# Reading a nanobody's interface with a fatty-acid binding protein

The surface this nanobody covers is a helical patch with exposed hydrophobic side chains, bordered by loops. It belongs to a cytosolic fatty-acid binding protein domain from a tetrapod.

Target sequence: MDCFLGTWGLEHSENFDAYMEAVGVGFITRKAAGSLKPDVLISVDGDVYKVRTESTFKNSEFVFKLGEEFDETTADGRKTKTTVTLENGVLIQFQKWDGKESTVTREIKDGKMMTICTMGDVTCERTYIKKK

Starting nanobody: EVQLVESGGGLVQPGRSLTLSCAASGFTFIDYSFGWYRQAPGKQRELVAAIMGQVTYYADSVKGRFTISRDNAKNSIYLQMNSLRPEDTALYYCAAQPDELVNGPRYWGQGTQVTVSS

In silico complex, binder last:
Amino acid sequence: MDCFLGTWGLEHSENFDAYMEAVGVGFITRKAAGSLKPDVLISVDGDVYKVRTESTFKNSEFVFKLGEEFDETTADGRKTKTTVTLENGVLIQFQKWDGKESTVTREIKDGKMMTICTMGDVTCERTYIKKK
Amino acid sequence: EVQLVESGGGLVQPGRSLTLSCAASGFTFIDYSFGWYRQAPGKQRELVAAIMGQVTYYADSVKGRFTISRDNAKNSIYLQMNSLRPEDTALYYCAAQPDELVNGPRYWGQGTQVTVSS
């Protein structure tokens, strides 16, 4: 977990429009949202973790303990049952809602945070770099 | 109940400017994203500009010439069109869509005609 802590800025994004469509984000919103360059702030207090996303549109966050299911409202408005685990150095966020599911994984590779968003057969990759 | 009413279209010469307005009612304006679409004769309707909060998107064909804006106090959206070309001739539509509502409906105005001709 220590390697994930800090502030991360979006460097590269691939297939994010398709992922947003797959989870149900409308076309107008997707086109505007595709231009955002958010920061992701990962922190911990005791055994409680926080992932905060900050952008010029709005800020969102979720708070969790590893392995414990919690209620999440996503930035796009989904109400999910979410569990976050750490397996073999990969931070795995598993979301369930309305009989659907999506997975967001985070892994540190070559000093960058590789984020993979998966919904069905749609895969999105967003690469973040450490900010000071 | 939801209404989007466009105005400001007309006939203008190439190189001139025109401002389109869209008045919105029937929903909480600040919670919506807005777009300007256009449809030329024989062509598919295309999104030319969008705004979510204060974040904007522009199609490549209009980037640098068109500016979308919103006035939350007047529940209105604008499209400033500069350096107009004959290729910009189209029926222009205002559209609205919720920011956070998954699979929410997209609402349309009736359109306003823009004609760029000598």

Nothing here is measured in the lab: structures and binding effects alike are computed predictions. Each mutant is built on the best design so far and compared with it. Replacements are always in the binder, and residues are numbered sequentially along each chain, without an antibody scheme.

## CDR1 and CDR2 against the helical patch

What happens with Gly35→Met, where the CDR1 glycine only grazes the target's Ile28?

Result: The mutant is predicted to bind worse, and it has no reliable modelled pose. The site may lack room for a long side chain.

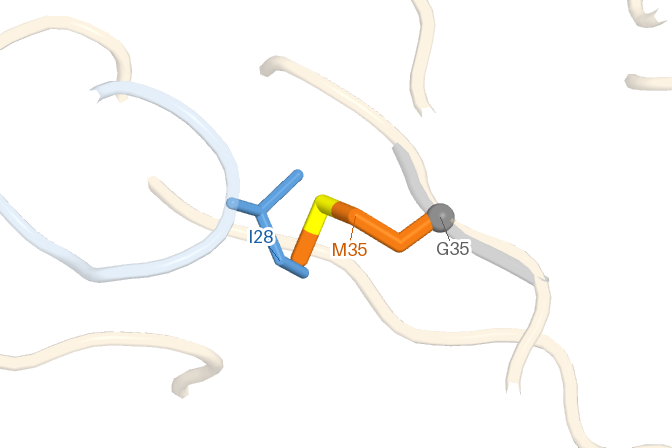
Gly35→Met overlaid on the earlier pose near target Ile28, with the old residue gray, the new one orange and the target blue. The close-ups each come from a single predicted structure, whose polar contacts are dashed; the description keeps to bonds found in a majority of the models.

In CDR2, Gly53 makes faint contact with the target's Phe57. How does Gly53→Ile fare?

Result: A large predicted loss, with the binder's placement uncertain. The loop may need glycine's small size or backbone freedom.

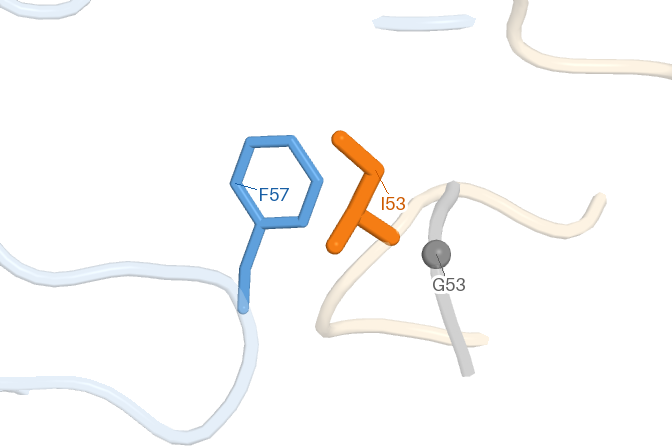
Gly53→Ile overlaid on the earlier pose, beside target Phe57.

What about Gly35→Tyr, which puts a ring where glycine brushes the target's Ile28?

Result: It comes out far behind in the prediction, without a dependable pose. Bulky tyrosine costs more than flexible methionine, which suggests crowding.

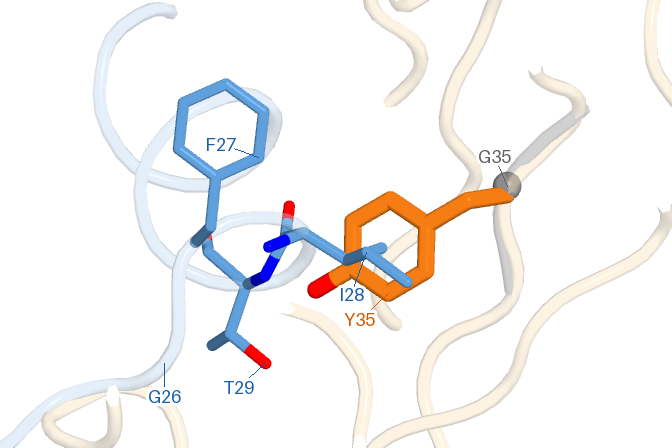
Gly35→Tyr overlaid on the earlier pose, with target Gly26 through Thr29.

Ser33 in CDR1 hydrogen-bonds to the target's Thr29. What does Ser33→Met do?

Result: The mutant scores far below the starting design, and no convincing complex emerges. Losing the hydroxyl and adding bulk could both contribute.

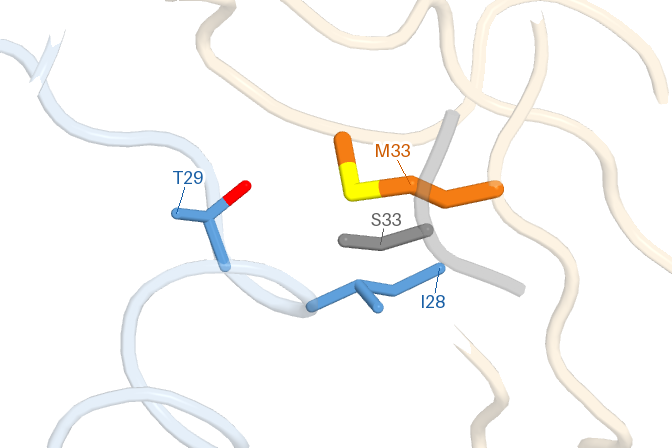
Ser33→Met beside target Ile28 and Thr29.

How does Thr56→His play out, at a CDR2 residue that scarcely reaches the target's Ser35?

Result: It is predicted to bind far worse, with no trustworthy pose. So slight an original contact does not explain the loss.

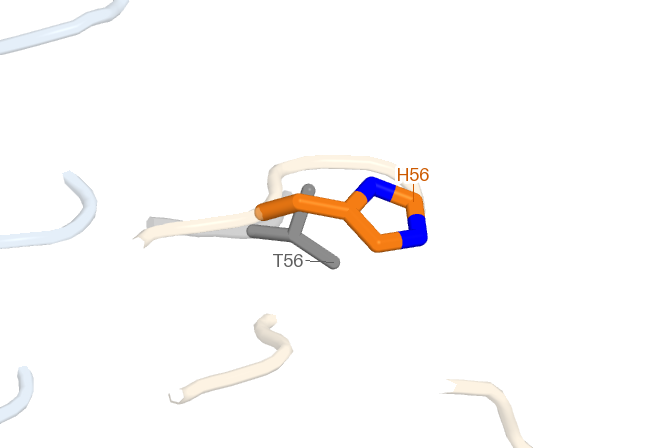
Thr56→His, with no target residue close enough to be drawn.

## CDR3 and the neighboring target loops

Glu100 in CDR3 forms a salt bridge with the target's Lys58. What follows from Glu100→Ala?

Result: A predicted gain, and Ala100 is carried forward. The salt bridge is gone, and the alanine's backbone hydrogen-bonds to the backbone of the target's Gly77. An exposed charge pair is often worth little, and giving it up may let CDR3 settle more comfortably.

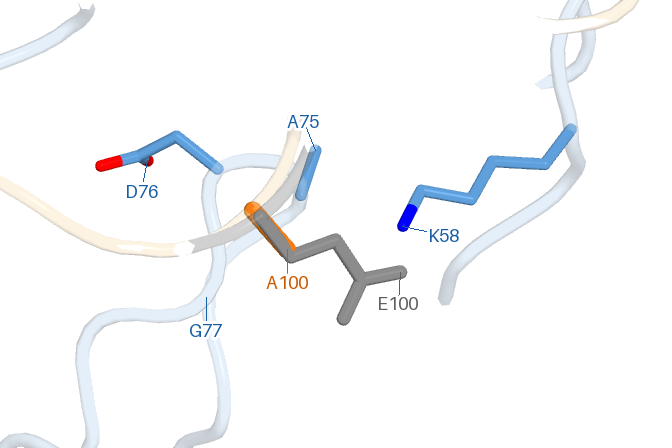
Glu100→Ala with target Lys58, Ala75, Asp76 and Gly77.

## The start and flank of the target helix

Gln97 in CDR3 rests against the target's Gly26 and Ile28 and hydrogen-bonds to the backbone of Phe27, Ile28 and Thr29. How does Gln97→Tyr compare?

Result: It scores far below the best design so far and cannot be placed with confidence. A rigid ring probably cannot reproduce glutamine's bonds to that backbone.

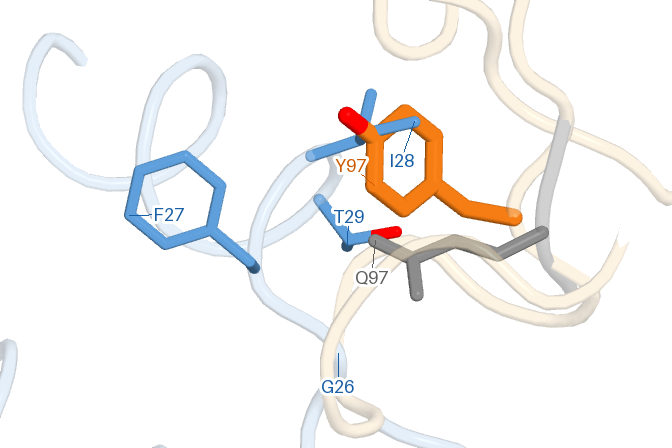
Gln97→Tyr overlaid on the earlier pose, with target Gly26 through Thr29.

Met52 in CDR2 lies against the target's Ala32, Ala33 and Phe57. What is the effect of Met52→Ile?

Result: The predicted loss is large, and the pose is unresolved. Isoleucine is also hydrophobic, so its shorter, branched shape is the likelier problem.

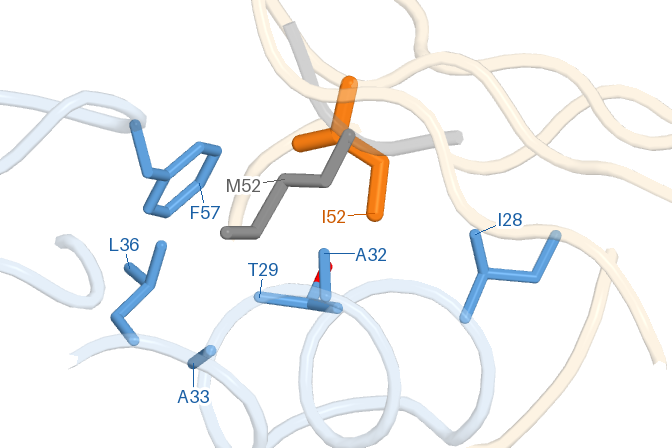
Met52→Ile among target residues including Ala32, Ala33 and Phe57.

What if Ser33→Arg replaces the serine that bonds to the target's Thr29?

Result: The mutant comes out behind in the prediction. Arginine keeps the bond, and the binder's Gln97 and Ala100 gain contacts with Thr29, Ala100 also bonding to the target's Gly26 backbone. However, the binder's Tyr37, Gln97 and Val102 lose contacts with the target's Ile28, Phe27 and Gly24, respectively. Fitting a long side chain here seems to unsettle the neighbors.

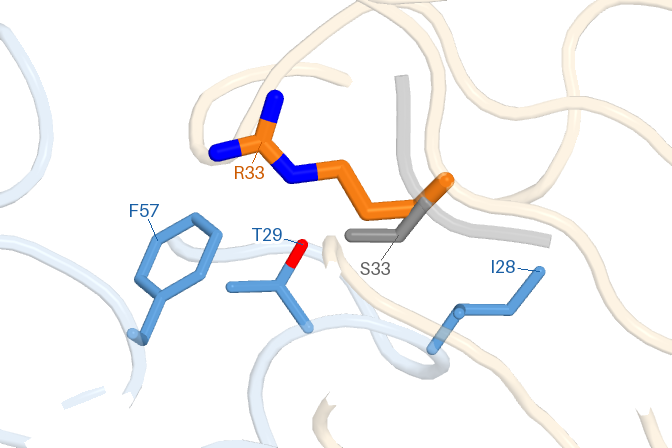
Ser33→Arg with target Ile28, Thr29 and Phe57.

How does Met52→Val fare, shortening the side chain that meets the target's Ala32, Ala33 and Phe57?

Result: It is predicted to bind far worse and finds no reliable pose. Like isoleucine, valine branches near the backbone and probably lacks methionine's reach.

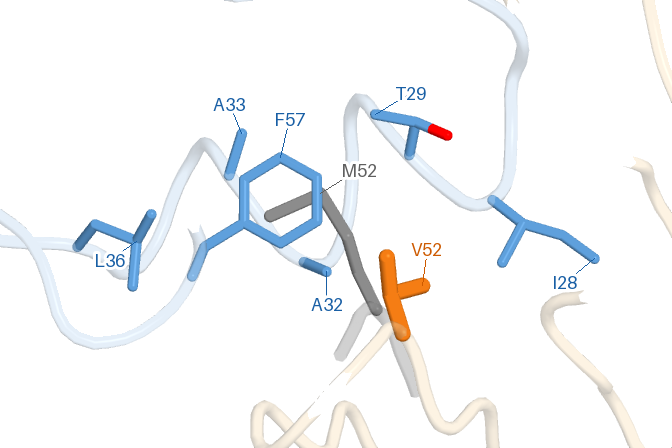
Met52→Val near target Ala32, Ala33, Leu36 and Phe57.

What does Gln97→His do, where glutamine bonds to the target's backbone from Phe27 to Thr29?

Result: Another large predicted loss, with the binding arrangement in doubt. Histidine can form hydrogen bonds, but its ring probably presents them in an unsuitable geometry.

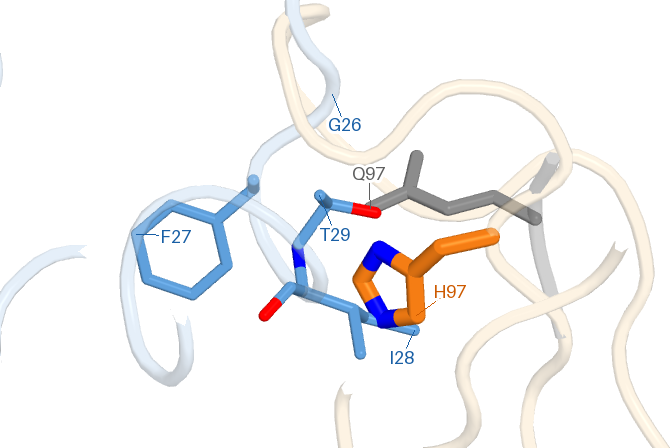
Gln97→His overlaid on the earlier pose, with target Gly26 through Thr29.

And Gln97→Glu, which swaps the amide facing that same backbone for a carboxylate?

Result: The mutant comes out far ahead in the prediction, so Glu97 joins Ala100. It keeps glutamine's packing and backbone bonds and adds a hydrogen bond to the target's Thr29 side chain. These target residues begin a helix, where free backbone NH groups and a partial positive charge likely welcome an acidic group.

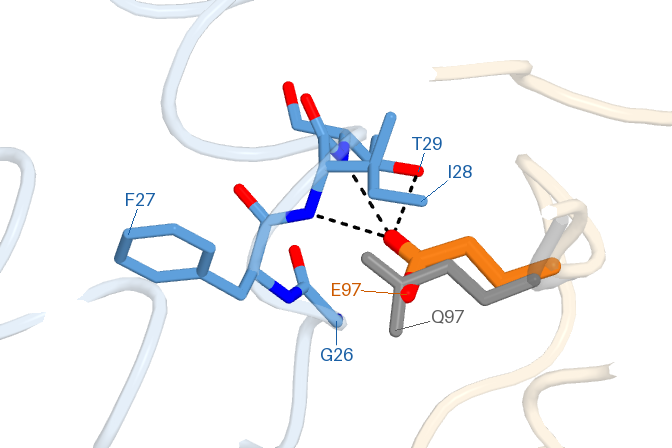
Gln97→Glu with target Gly26, Phe27, Ile28 and Thr29.

With Glu97 in place, the binder's Met52 touches the target's Thr29, Ala32, Ala33, Leu36 and Phe57. How does Met52→Val do in this setting?

Result: It scores far below the best design so far. Valine meets the target's Ile28, Thr29, Ala32 and Phe57 but misses Ala33 and Leu36, again suggesting that reach matters. In CDR3, Leu101 picks up the target's Asp76, while Asp99 lets go of target Phe57, and Val102 of target Gly24 and Asp76.

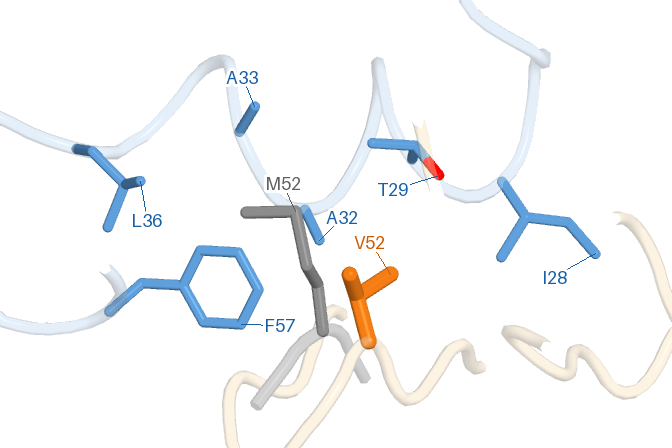
Met52→Val with target Ile28, Thr29, Ala32, Ala33, Leu36 and Phe57.

## Around the target's Ile28

Ala50 in CDR2 only skims the target's Ile28. What comes of Ala50→Val?

Result: Predicted binding is about the same, and Ala50 stays. Valine sits against Ile28, and the binder's Leu101 gains a backbone bond to the target's Asp76, but these contacts bring no clear benefit.

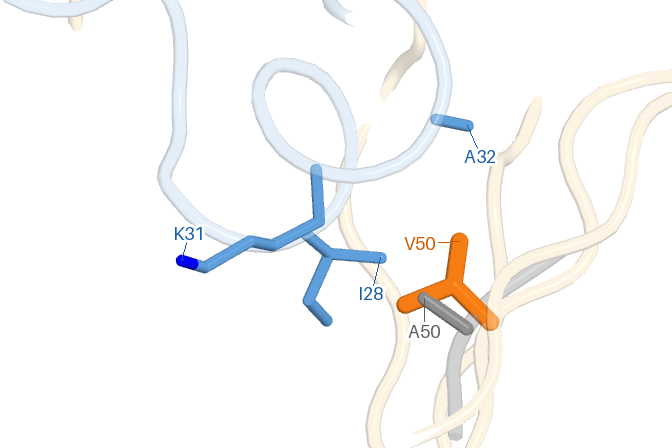
Ala50→Val with target Ile28, Lys31 and Ala32.

Ala96 in CDR3 is also just within reach of the target's Ile28. What about Ala96→Phe?

Result: The mutant is predicted to bind far worse. The ring still hardly meets Ile28, while the binder's Asp99 loses the target's Phe57 and its Val102 loses the target's Asp76 and Arg78. The added bulk may push CDR3 out of position.

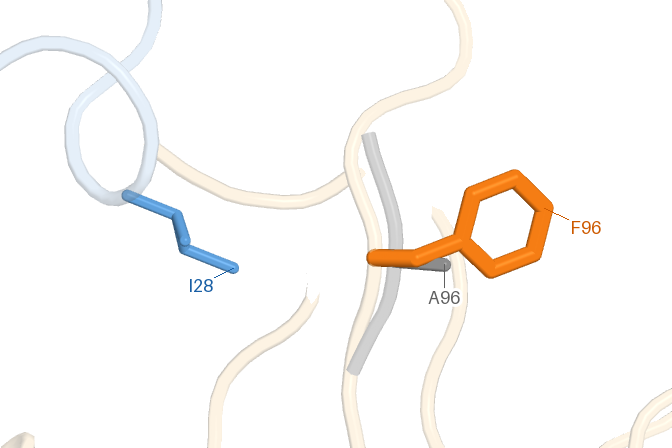
Ala96→Phe beside target Ile28.

## Between the helix and the target's Phe57 loop

Asp99 in CDR3 leans on the target's Phe57. How does Asp99→Tyr compare?

Result: It is predicted to bind better, and Tyr99 is kept. Tyrosine contacts both Thr29 and Phe57 of the target, probably offering them a better packing surface than a carboxylate does. The binder's Leu101 also gains a backbone bond to target Asp76, and its Val102 reaches target Val23.

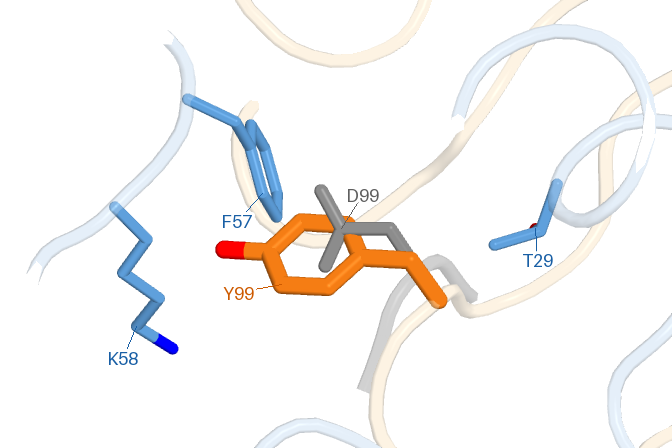
Asp99→Tyr with target Thr29, Phe57 and Lys58.

The binder's Glu97 touches the target's Gly26 and Ile28 and bonds to Phe27, Ile28 and Thr29. What happens with Glu97→Asp, the same charge on a shorter arm?

Result: A large predicted loss. Aspartate still holds the target's Phe27 and Ile28 but loses Gly26 and Thr29. The binder's Ser33, Met52 and Val55 gain contacts, while its Leu101 and Val102 lose some. Charge alone seems insufficient without the length to position it.

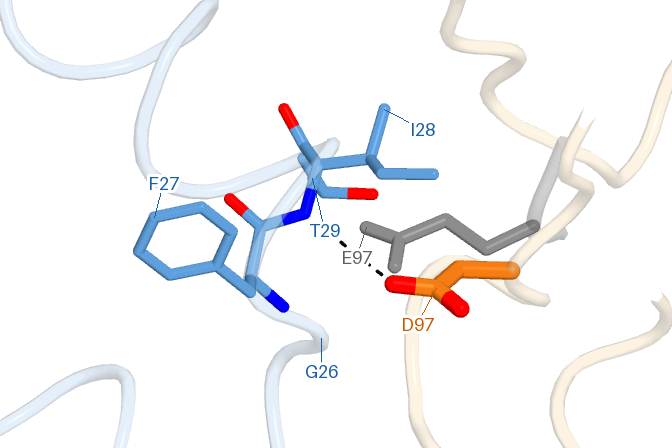
Glu97→Asp with target Gly26 through Thr29.

Val55 in CDR2 nestles against the target's Ala32, Leu36 and Phe57. Where does Val55→Tyr land?

Result: It comes out behind in the prediction. Tyrosine keeps the target's Leu36 and Phe57, adds Ser35 and Thr56, and hydrogen-bonds to that threonine. Yet neither it nor the binder's Met52 now touches the target's Ala32, so the ring may loosen the fit against the helix.

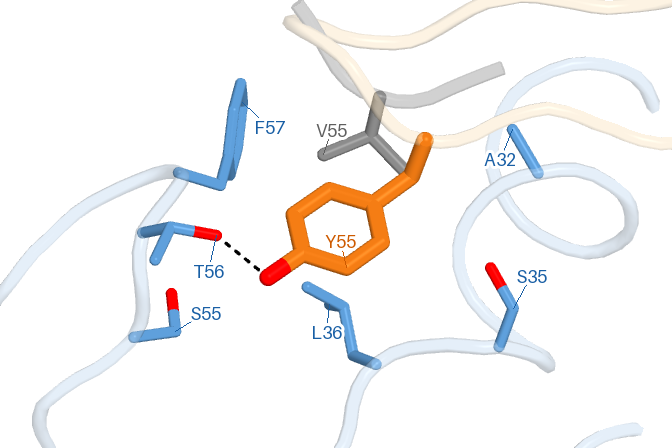
Val55→Tyr with target Ala32, Ser35, Leu36, Thr56 and Phe57.

## The whole interface

The best design overall carries Gln97→Glu + Asp99→Tyr + Glu100→Ala. It is predicted to bind far better than the start, with a confidently modelled interface.

Its sequence: EVQLVESGGGLVQPGRSLTLSCAASGFTFIDYSFGWYRQAPGKQRELVAAIMGQVTYYADSVKGRFTISRDNAKNSIYLQMNSLRPEDTALYYCAAEPYALVNGPRYWGQGTQVTVSS

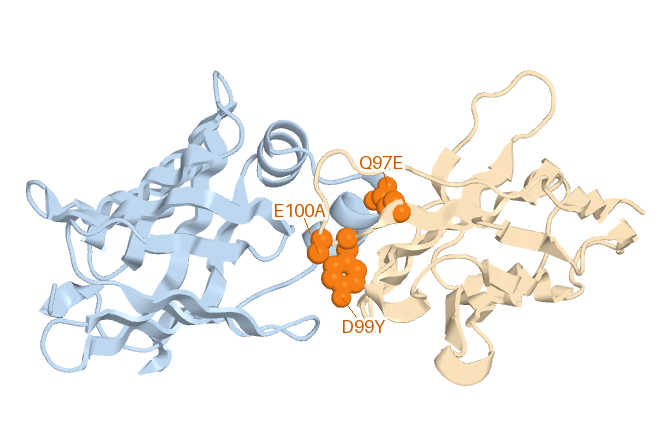
The final complex, with the target pale blue, the binder pale orange and the side chains that differ from the start as orange spheres.

Above all, the predictions favor glutamate at binder position 97, capping the target helix at Phe27 through Thr29. A shorter acid or a ring there does much worse. They also favor hydrophobic cover around the target's Phe57 and the helix flank: long, unbranched methionine at binder position 52, compact valine at 55 and aromatic tyrosine at 99. At 100, alanine is preferred to a salt-bridging glutamate.

Around this core, the binder's Ser33 supplies a small hydrogen-bonding partner for the target's Thr29. Framework Tyr37 and Leu47, with CDR2's Tyr57, cover the target's Phe27, Ile28 and Lys31, while the binder's Leu101 through Asn103 hold the adjoining loops, though none of these framework or supporting residues is varied here.

The predictions argue against bulk at binder positions 33, 35, 53 and 96, early branching at 52 and histidine at 56. On this surface, a faint contact is a poor guide to whether a larger side chain will help.